The binder covers a mostly helical face of YurK, a putative bacterial HTH-type transcriptional regulator. One helix offers glutamines and charged side chains, the loop after it carries an arginine and a tyrosine, and a neighbouring helix adds a leucine and another tyrosine.

Target sequence: MLAPSMSKPHYLQLARQLTEGITQGRYPLGTLLPTELQLCELYGTSRHTVRAALNELQLLGLVSRRKNVGTRVTATQVRHGFQPTLA

Starting antibody Fv: VH: QVQLQESGPGLVKPSETLSVTCTVSGGSISKSYNIWGWIRQPPGKGLEWIGSIDIVGKKSYNPSLKSRVTISVDTSKNQFSLKLSSVTAADTAVYYCAREDTKPPTTESDFYSTPFAHWGQGTLVTVSS VL: DIQMTQSPSTLSASVGDSVTITCRASQSISTNLAWYQQKPGKAPKLLIYKASTLESGVPSRFSGSGSGTEFTLTISSLQPDDFATYYCQQSRQLPFTFGQGTKLEIK

Predicted structure:
Amino acid sequence: MLAPSMSKPHYLQLARQLTEGITQGRYPLGTLLPTELQLCELYGTSRHTVRAALNELQLLGLVSRRKNVGTRVTATQVRHGFQPTLA
Amino acid sequence: QVQLQESGPGLVKPSETLSVTCTVSGGSISKSYNIWGWIRQPPGKGLEWIGSIDIVGKKSYNPSLKSRVTISVDTSKNQFSLKLSSVTAADTAVYYCAREDTKPPTTESDFYSTPFAHWGQGTLVTVSS
Amino acid sequence: DIQMTQSPSTLSASVGDSVTITCRASQSISTNLAWYQQKPGKAPKLLIYKASTLESGVPSRFSGSGSGTEFTLTISSLQPDDFATYYCQQSRQLPFTFGQGTKLEIK
């Protein structure tokens, strides 16, 4: 486990914020999230960070990403499962 | 310091449209991750969330009011507005604008949104014949 | 919709007392709970968010606790300035909903 002073990467904090938006119902099931450019504007962050956050949401089972369609909300609760942690 | 101020009509006749505007000063409505909301409070009663809008135009409305509510933003005037159609006496309330106080994602903190840290003073709108 | 129920509706106490106000959610809201103070003729003022985090500038005699469905606001060493109505609010799920309020009366 890393030292307690390590902060989370920007993309994980953004992913957490987007997850709250999805679970809260701000981004309803079956609808599209804002575009990558809009998310950059909303959160004042880079496209790299946005893409990493969206990949994290996909790993958590909350969204699906499809070329020329965007990112669609596919679930409103995070799946029960644990990511491996560093020892 | 960000300040919000409502302006509204004071009196609205039944069946008409109630319109309230929130003017933001001490900061730009265009800033990232800010969510702008409307809450109302009938005299002597509790608080009801009406809805919200963000800078990219994403709107969220209370389902109880959704068919009658429109929230819009005018970045050039640093304002956001509420319209509530087909009003009745039940819509008499103090109307507050508020900002959902969110924090930017950073590597240095666990971000967690606060629902409403900044409020306007409120404006009473009375629906009466 | 998530219903928020506060108790008691009215609370009377003396300066220097400690008081506790309870807020119950109809389903789990994790720690997505805020507390507000409202004085007559004024907008609500945020006291606590994330169930237990004190907003900047709020005196430390205010504290919050709880998770899931039960939450408390505690005001220790009650001051005259604490006379007000207190509301809880959940932010777990839209629509955001508030408790009905607790009026704190200081003797």
């Amino acid at each position: 486990m890393l030292a307690p002073s390590m902060s989370k990467p920007h993309y994980l904090q953004l992913a957490r914020q987007l997850t709250e938006g999805i679970t809260q119902g701000r981004y309803p099931l079956g609808t599209l999230l804002p575009t990558e450019l809009q998310l950059c504007e909303l959160y004042g962050t880079s496209r790299h960070t946005v893409r990493a956050a969206l990949n994290e949401l996909q790993l958590l089972g909350l969204v699906s990403r499809r070329k020329n369609v965007g990112t669609r909300v596919t679930a409103t609760q995070v799946r029960h499962g644990f990511q491996p942690t560093l020892a | 310091q960000v300040q919000l101020q409502e302006s509204g009509p004071g009196l609205v006749k039944p069946s008409e449209t109630l319109s309230v505007t929130c003017t933001v000063s001490g900061g730009s409505i265009s800033k990232s991750y800010n969510i702008w909301g409307w809450i109302r409070q009938p005299p002597g009663k509790g608080l009801e969330w009406i809805g919200s809008i963000d800078i990219v135009g994403k709107k969220s409305y209370n389902p109880s009011l959704k068919s009658r509510v429109t929230i819009s933003v005018d970045t050039s005037k640093n304002q956001f507005s509420l319209k509530l159609s087909s009003v009745t006496a039940a819509d008499t309330a103090v109307y507050y604008c508020a900002r959902e106080d969110t924090k930017p994602p950073t590597t240095e903190s666990d971000f967690y949104s606060t629902p409403f840290a900044h409020w306007g003073q409120g404006t009473l709108v009375t629906v009466s014949s | 919709d998530i219903q928020m129920t506060q108790s008691p509706s009215t609370l009377s106490a003396s300066v220097g007392d400690s008081v506790t106000i309870t807020c119950r959610a109809s389903q789990s809201i994790s720690t997505n709970l805020a507390w507000y103070q409202q004085k007559p003729g004024k907008a609500p003022k945020l006291l606590i968010y994330k169930a237990s985090t004190l907003e900047s500038g709020v005196p430390s005699r205010f504290s919050g606790s709880g998770s899931g469905t039960e939450f408390t606001l505690t005001i220790s060493s009650l001051q005259p300035d604490d006379f007000a109505t207190y509301y809880c609010q959940q932010s777990r799920q839209l629509p955001f909903t508030f408790g009905q309020g607790t009026k704190l009366e200081i003797k």

Every structure and outcome here is computed, and none has been checked by experiment. Numbering is sequential along each chain, with H: and L: marking the antibody's heavy and light chains and target residues left unprefixed.

Initially, CDR-H1 and CDR-H2 cover L42, Y43 and the loop at R26 and Y27. CDR-H3 forms salt bridges with R16 and R26, and CDR-L3 sits against Q24.

The first design substitutes Q to D at position L:93, and is predicted to bind far worse than the start. The glutamine, in CDR-L3, only grazes T23 and Q24, yet with aspartate the complex has no reliable placement. Such light contact does not explain so large a loss.

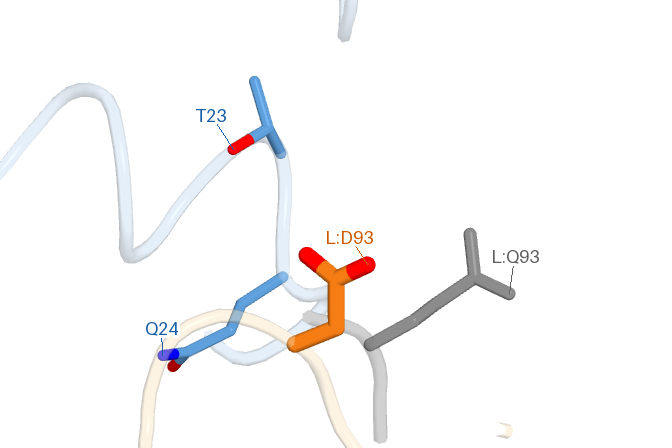
Q to D at position L:93 beside T23 and Q24, with the old side chain gray, the new one orange and target residues blue. Dashes in these pictures mark polar contacts in a single prediction; the description keeps to bonds found in a majority of the models.

Against the target, combining K to N at position H:58, T to L at position H:102 and S to H at position L:91 makes for a better predicted binder. Each site keeps its role: H:N58 rests on Y27, H:L102 brushes Q17, and L:H91 retains a backbone hydrogen bond to Q24. Elsewhere, H:I55 gains packing against E41 while H:P105 leaves Q13. No single substitution can be credited, and all three pass into the working design.

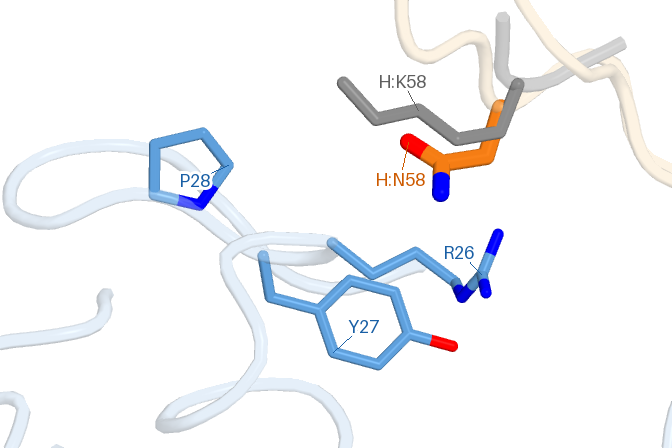
K to N at position H:58, with R26, Y27 and P28.

With L to F at position H:102, in CDR-H3, predicted binding goes down. The larger ring presses against Q17, which leucine only skims, but the backbone hydrogen bond between H:Y33 and L42 disappears. The added bulk may disturb the seating of CDR-H1, so leucine stays.

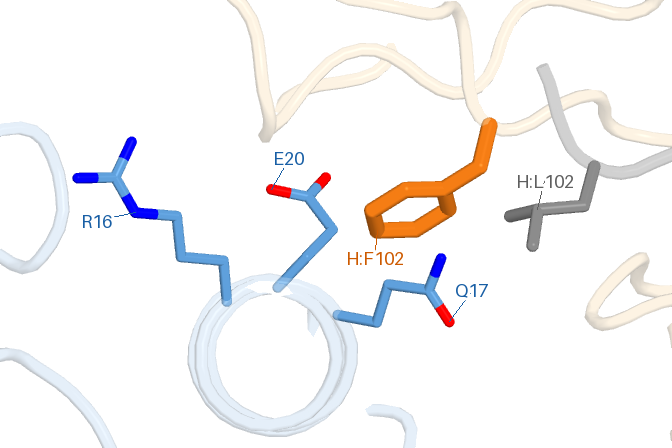
L to F at position H:102, with R16, Q17 and E20.

Consider L to E at position L:94. It hurts predicted binding badly. Leucine lies against R26 while its backbone hydrogen-bonds to that of Q24. Glutamate might in principle pair with the arginine, but no credible complex emerges, suggesting that a charge cannot stand in for this hydrophobic side chain.

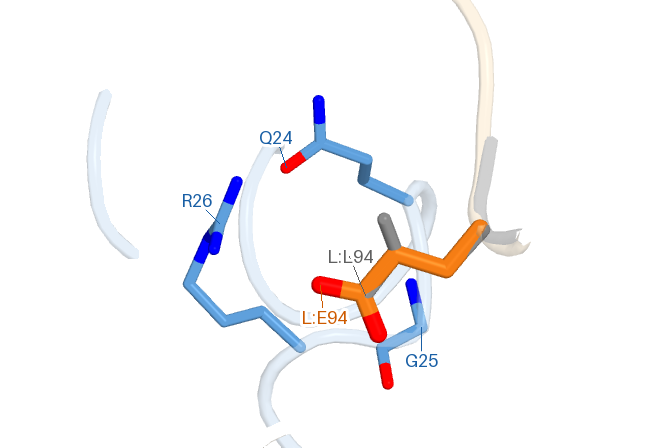
L to E at position L:94, laid onto the earlier design's pose, with Q24, G25 and R26.

The variant with L to A at position L:94 is a far worse predicted binder than the working design. Alanine adds no charge and could still make the backbone bond to Q24, yet the docking becomes uncertain. Taken with glutamate, this suggests that leucine's hydrophobic bulk helps seat CDR-L3.

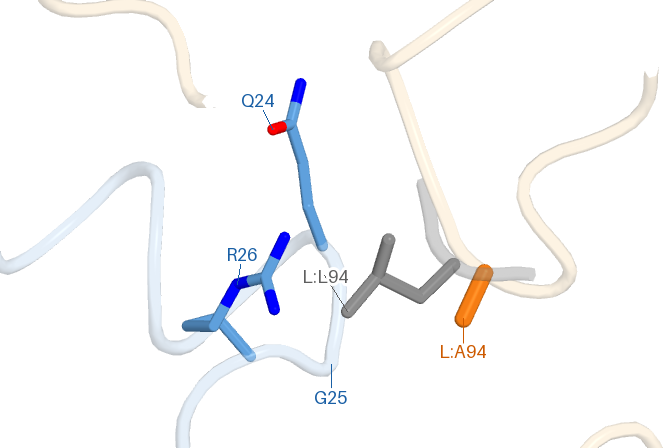
L to A at position L:94, with Q24, G25 and R26.

P to T at position H:105 makes for a much poorer binder in the model. Neither residue holds a lasting target contact, but the pose shifts: H:L102 settles onto Q17 and H:Y33 again loses its backbone bond to L42. Proline restricts the backbone, so it probably helps hold the long CDR-H3 in shape.

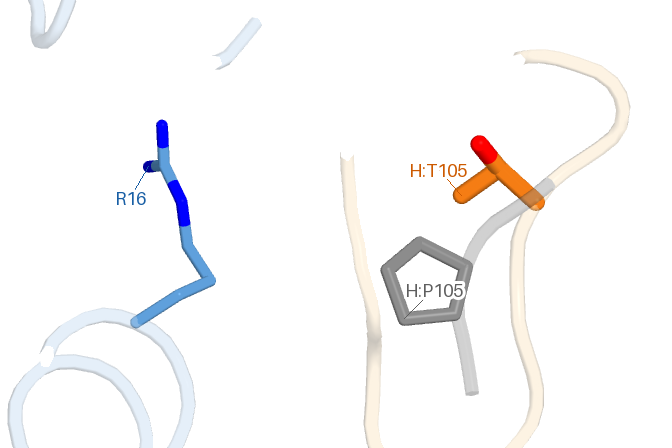
P to T at position H:105, with R16.

With V to G at position H:56, S to D at position H:60 and S to G at position L:30, expected binding drops sharply. The valine nestles against P34, Q38 and L42, H:S60 just reaches R26, and L:S30 has no persistent contact. The variant finds no dependable pose. Removing the valine's packing is a plausible cause, though it is not tested alone.

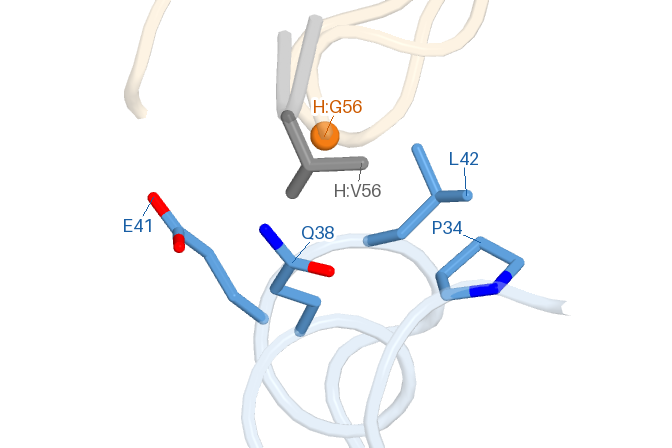
V to G at position H:56, laid onto the earlier design's pose, with P34, Q38, E41 and L42.

Take I to S at position H:35, Y to S at position H:112 and F to N at position L:96. Together they severely weaken predicted binding. The isoleucine supports R26, the phenylalanine lies against Q24, and the tyrosine skims Q13, Q17 and E20. Small polar replacements strip away nonpolar surface, which may be why the complex no longer docks convincingly.

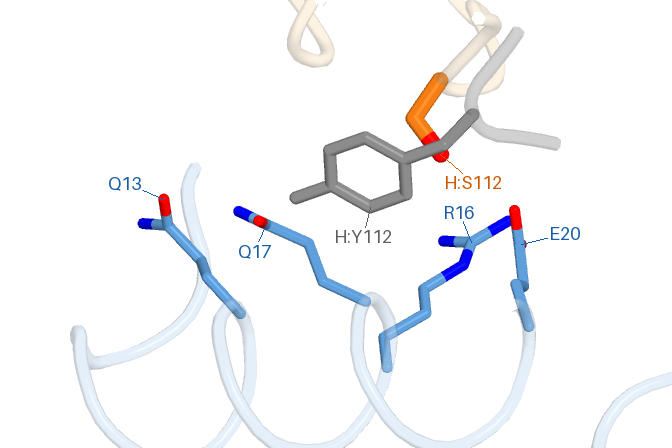
Y to S at position H:112, laid onto the earlier design's pose, with Q13, R16, Q17 and E20.

The design carrying S to N at position H:32, E to M at position H:108 and F to I at position L:96 is predicted to bind far worse than the working design. The serine sits against Y43, the glutamate lightly meets R16, and the ring covers Q24. No trustworthy arrangement remains. Losing the ring or the negative charge near R16 could each contribute.

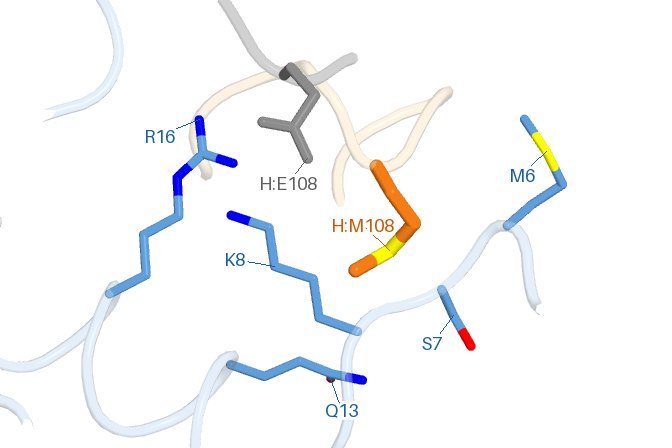
E to M at position H:108, laid onto the earlier design's pose, with M6, S7, K8, Q13 and R16.

Y to A at position H:33, I to V at position H:55 and L to F at position L:94 make for a far weaker modelled binder. The tyrosine lies against Y43, the isoleucine against E41 and L42, and the leucine against R26. Two side chains shrink and one grows, and the placement becomes unreliable. Shape may matter here as well as hydrophobicity.

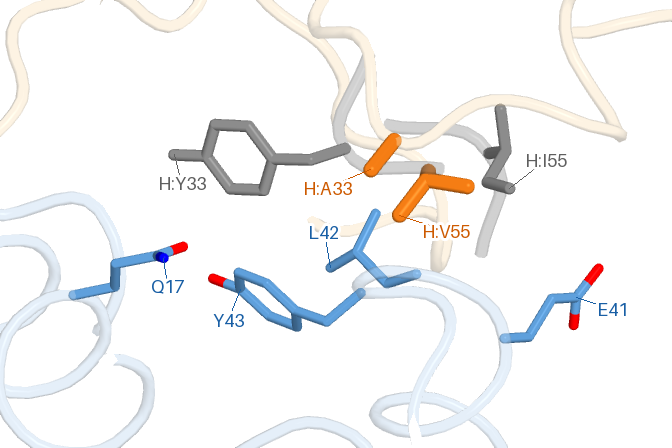
Y to A at position H:33 and I to V at position H:55, laid onto the earlier design's pose, with Q17, E41, L42 and Y43.

With S to R at position H:60, predicted binding falls steeply. This CDR-H2 serine sits at the edge of R26, and with arginine no well-defined complex forms. A long, positive side chain may crowd or repel the target's own arginine.

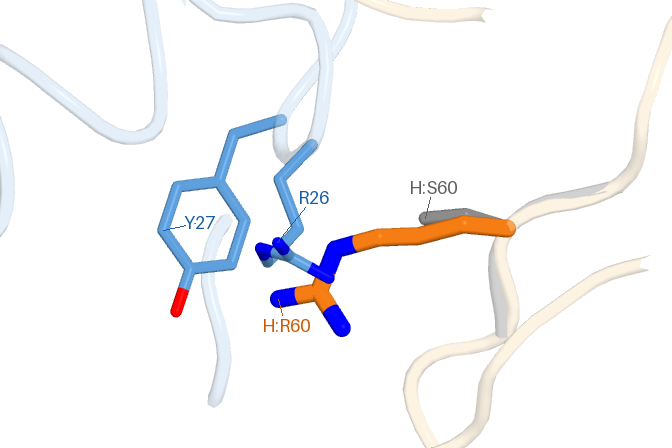
S to R at position H:60, laid onto the earlier design's pose, with R26 and Y27.

Consider S to E at position H:32, Y to F at position H:33 and P to G at position H:105. They greatly harm predicted binding. Both original CDR-H1 residues lie against Y43, while the proline has no steady partner. The variant's pose is uncertain, perhaps because of the new charge near E41, the missing hydroxyl or a looser CDR-H3.

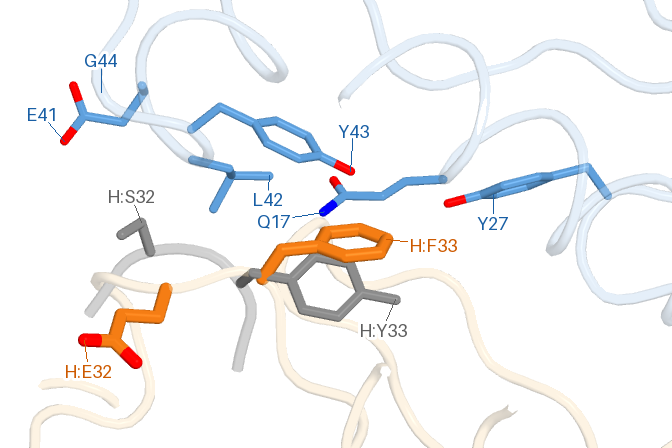
S to E at position H:32 and Y to F at position H:33, with Q17, Y27, E41, L42, Y43 and G44.

The variant with Y to D at position H:33, P to S at position H:105 and L to D at position L:94 is expected to bind far worse than the working design. Aspartates replace the side chains that meet Y43 and R26, and no secure docking results. This fits the earlier single substitutions at H:105 and L:94, without isolating H:33.

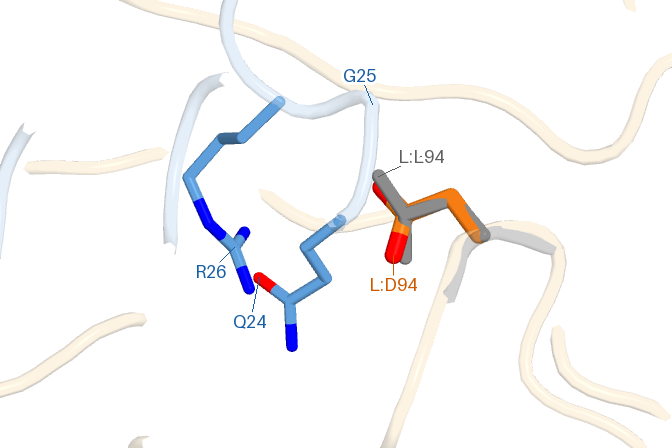
L to D at position L:94, laid onto the earlier design's pose, with Q24, G25 and R26.

Against the target, S to N at position H:60 makes for a better predicted binder. Where serine scarcely reaches R26, asparagine packs against it and hydrogen-bonds to its backbone, although L:L94 gives up its own packing there. A compact, neutral amide seems to add reach without arginine's bulk or charge. It joins the working design.

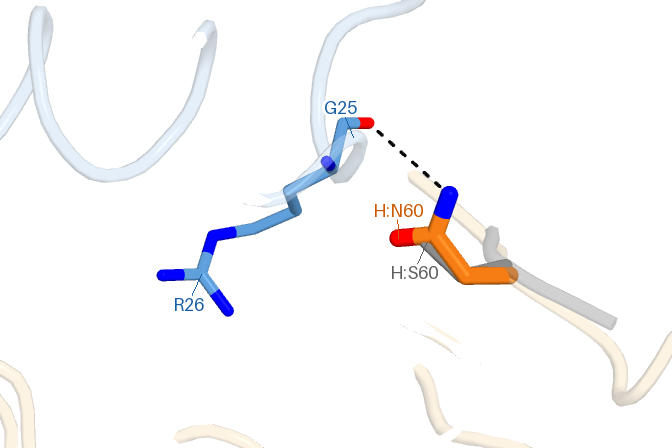
S to N at position H:60, with G25 and R26.

With Q to D at position L:93 in this updated background, predicted binding goes down sharply. The glutamine now rests against Q24, and aspartate again leaves the complex without a convincing pose. A shorter, charged side chain appears to suit this part of CDR-L3 poorly in either background.

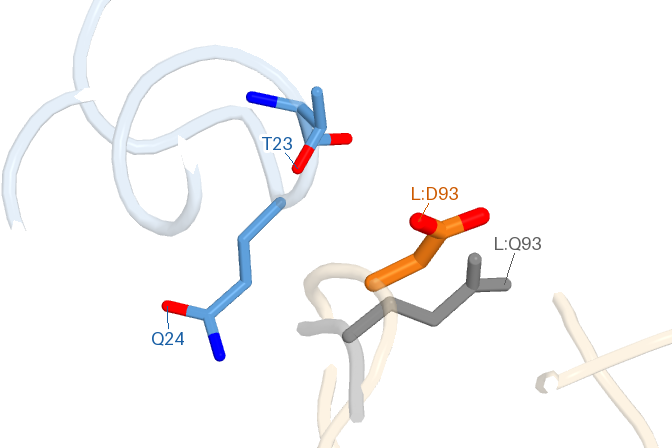
Q to D at position L:93, with T23 and Q24.

The best design overall carries H:N58, H:L102, L:H91 and H:N60. It is predicted to bind far better than the start, with moderate confidence in the interface.

Final sequences: VH: QVQLQESGPGLVKPSETLSVTCTVSGGSISKSYNIWGWIRQPPGKGLEWIGSIDIVGNKNYNPSLKSRVTISVDTSKNQFSLKLSSVTAADTAVYYCAREDLKPPTTESDFYSTPFAHWGQGTLVTVSS VL: DIQMTQSPSTLSASVGDSVTITCRASQSISTNLAWYQQKPGKAPKLLIYKASTLESGVPSRFSGSGSGTEFTLTISSLQPDDFATYYCQQHRQLPFTFGQGTKLEIK

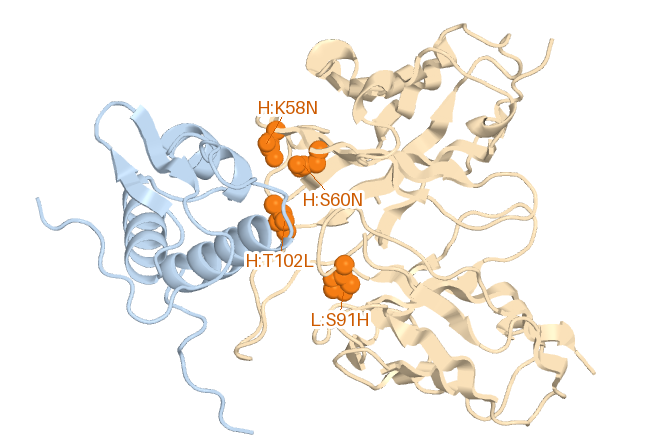
The whole final complex, with the target pale blue, the binder pale orange and side chains that differ from the start as orange spheres.

The predictions favor a binder that surrounds R26, with a salt bridge from H:E100, hydrophobic support from H:I35, and neutral amides at H:58 and H:60 bonding to its backbone. At Q24 they favor backbone hydrogen bonds from L:H91 and L:L94, flanked by L:Q93 and the ring of L:F96. Around L42 and Y43, the best design uses aromatic H:Y33, with its backbone bond to L42, and aliphatic H:I55, H:V56 and H:L102, though the evidence for the first three comes only from combined substitutions. CDR-H3 covers the helix from Q13 to E20 and appears to need proline at H:105.

The clearest things to avoid, on these predictions, are aspartate at L:93, a small or acidic residue at L:94, arginine at H:60, phenylalanine at H:102 and giving up the proline at H:105.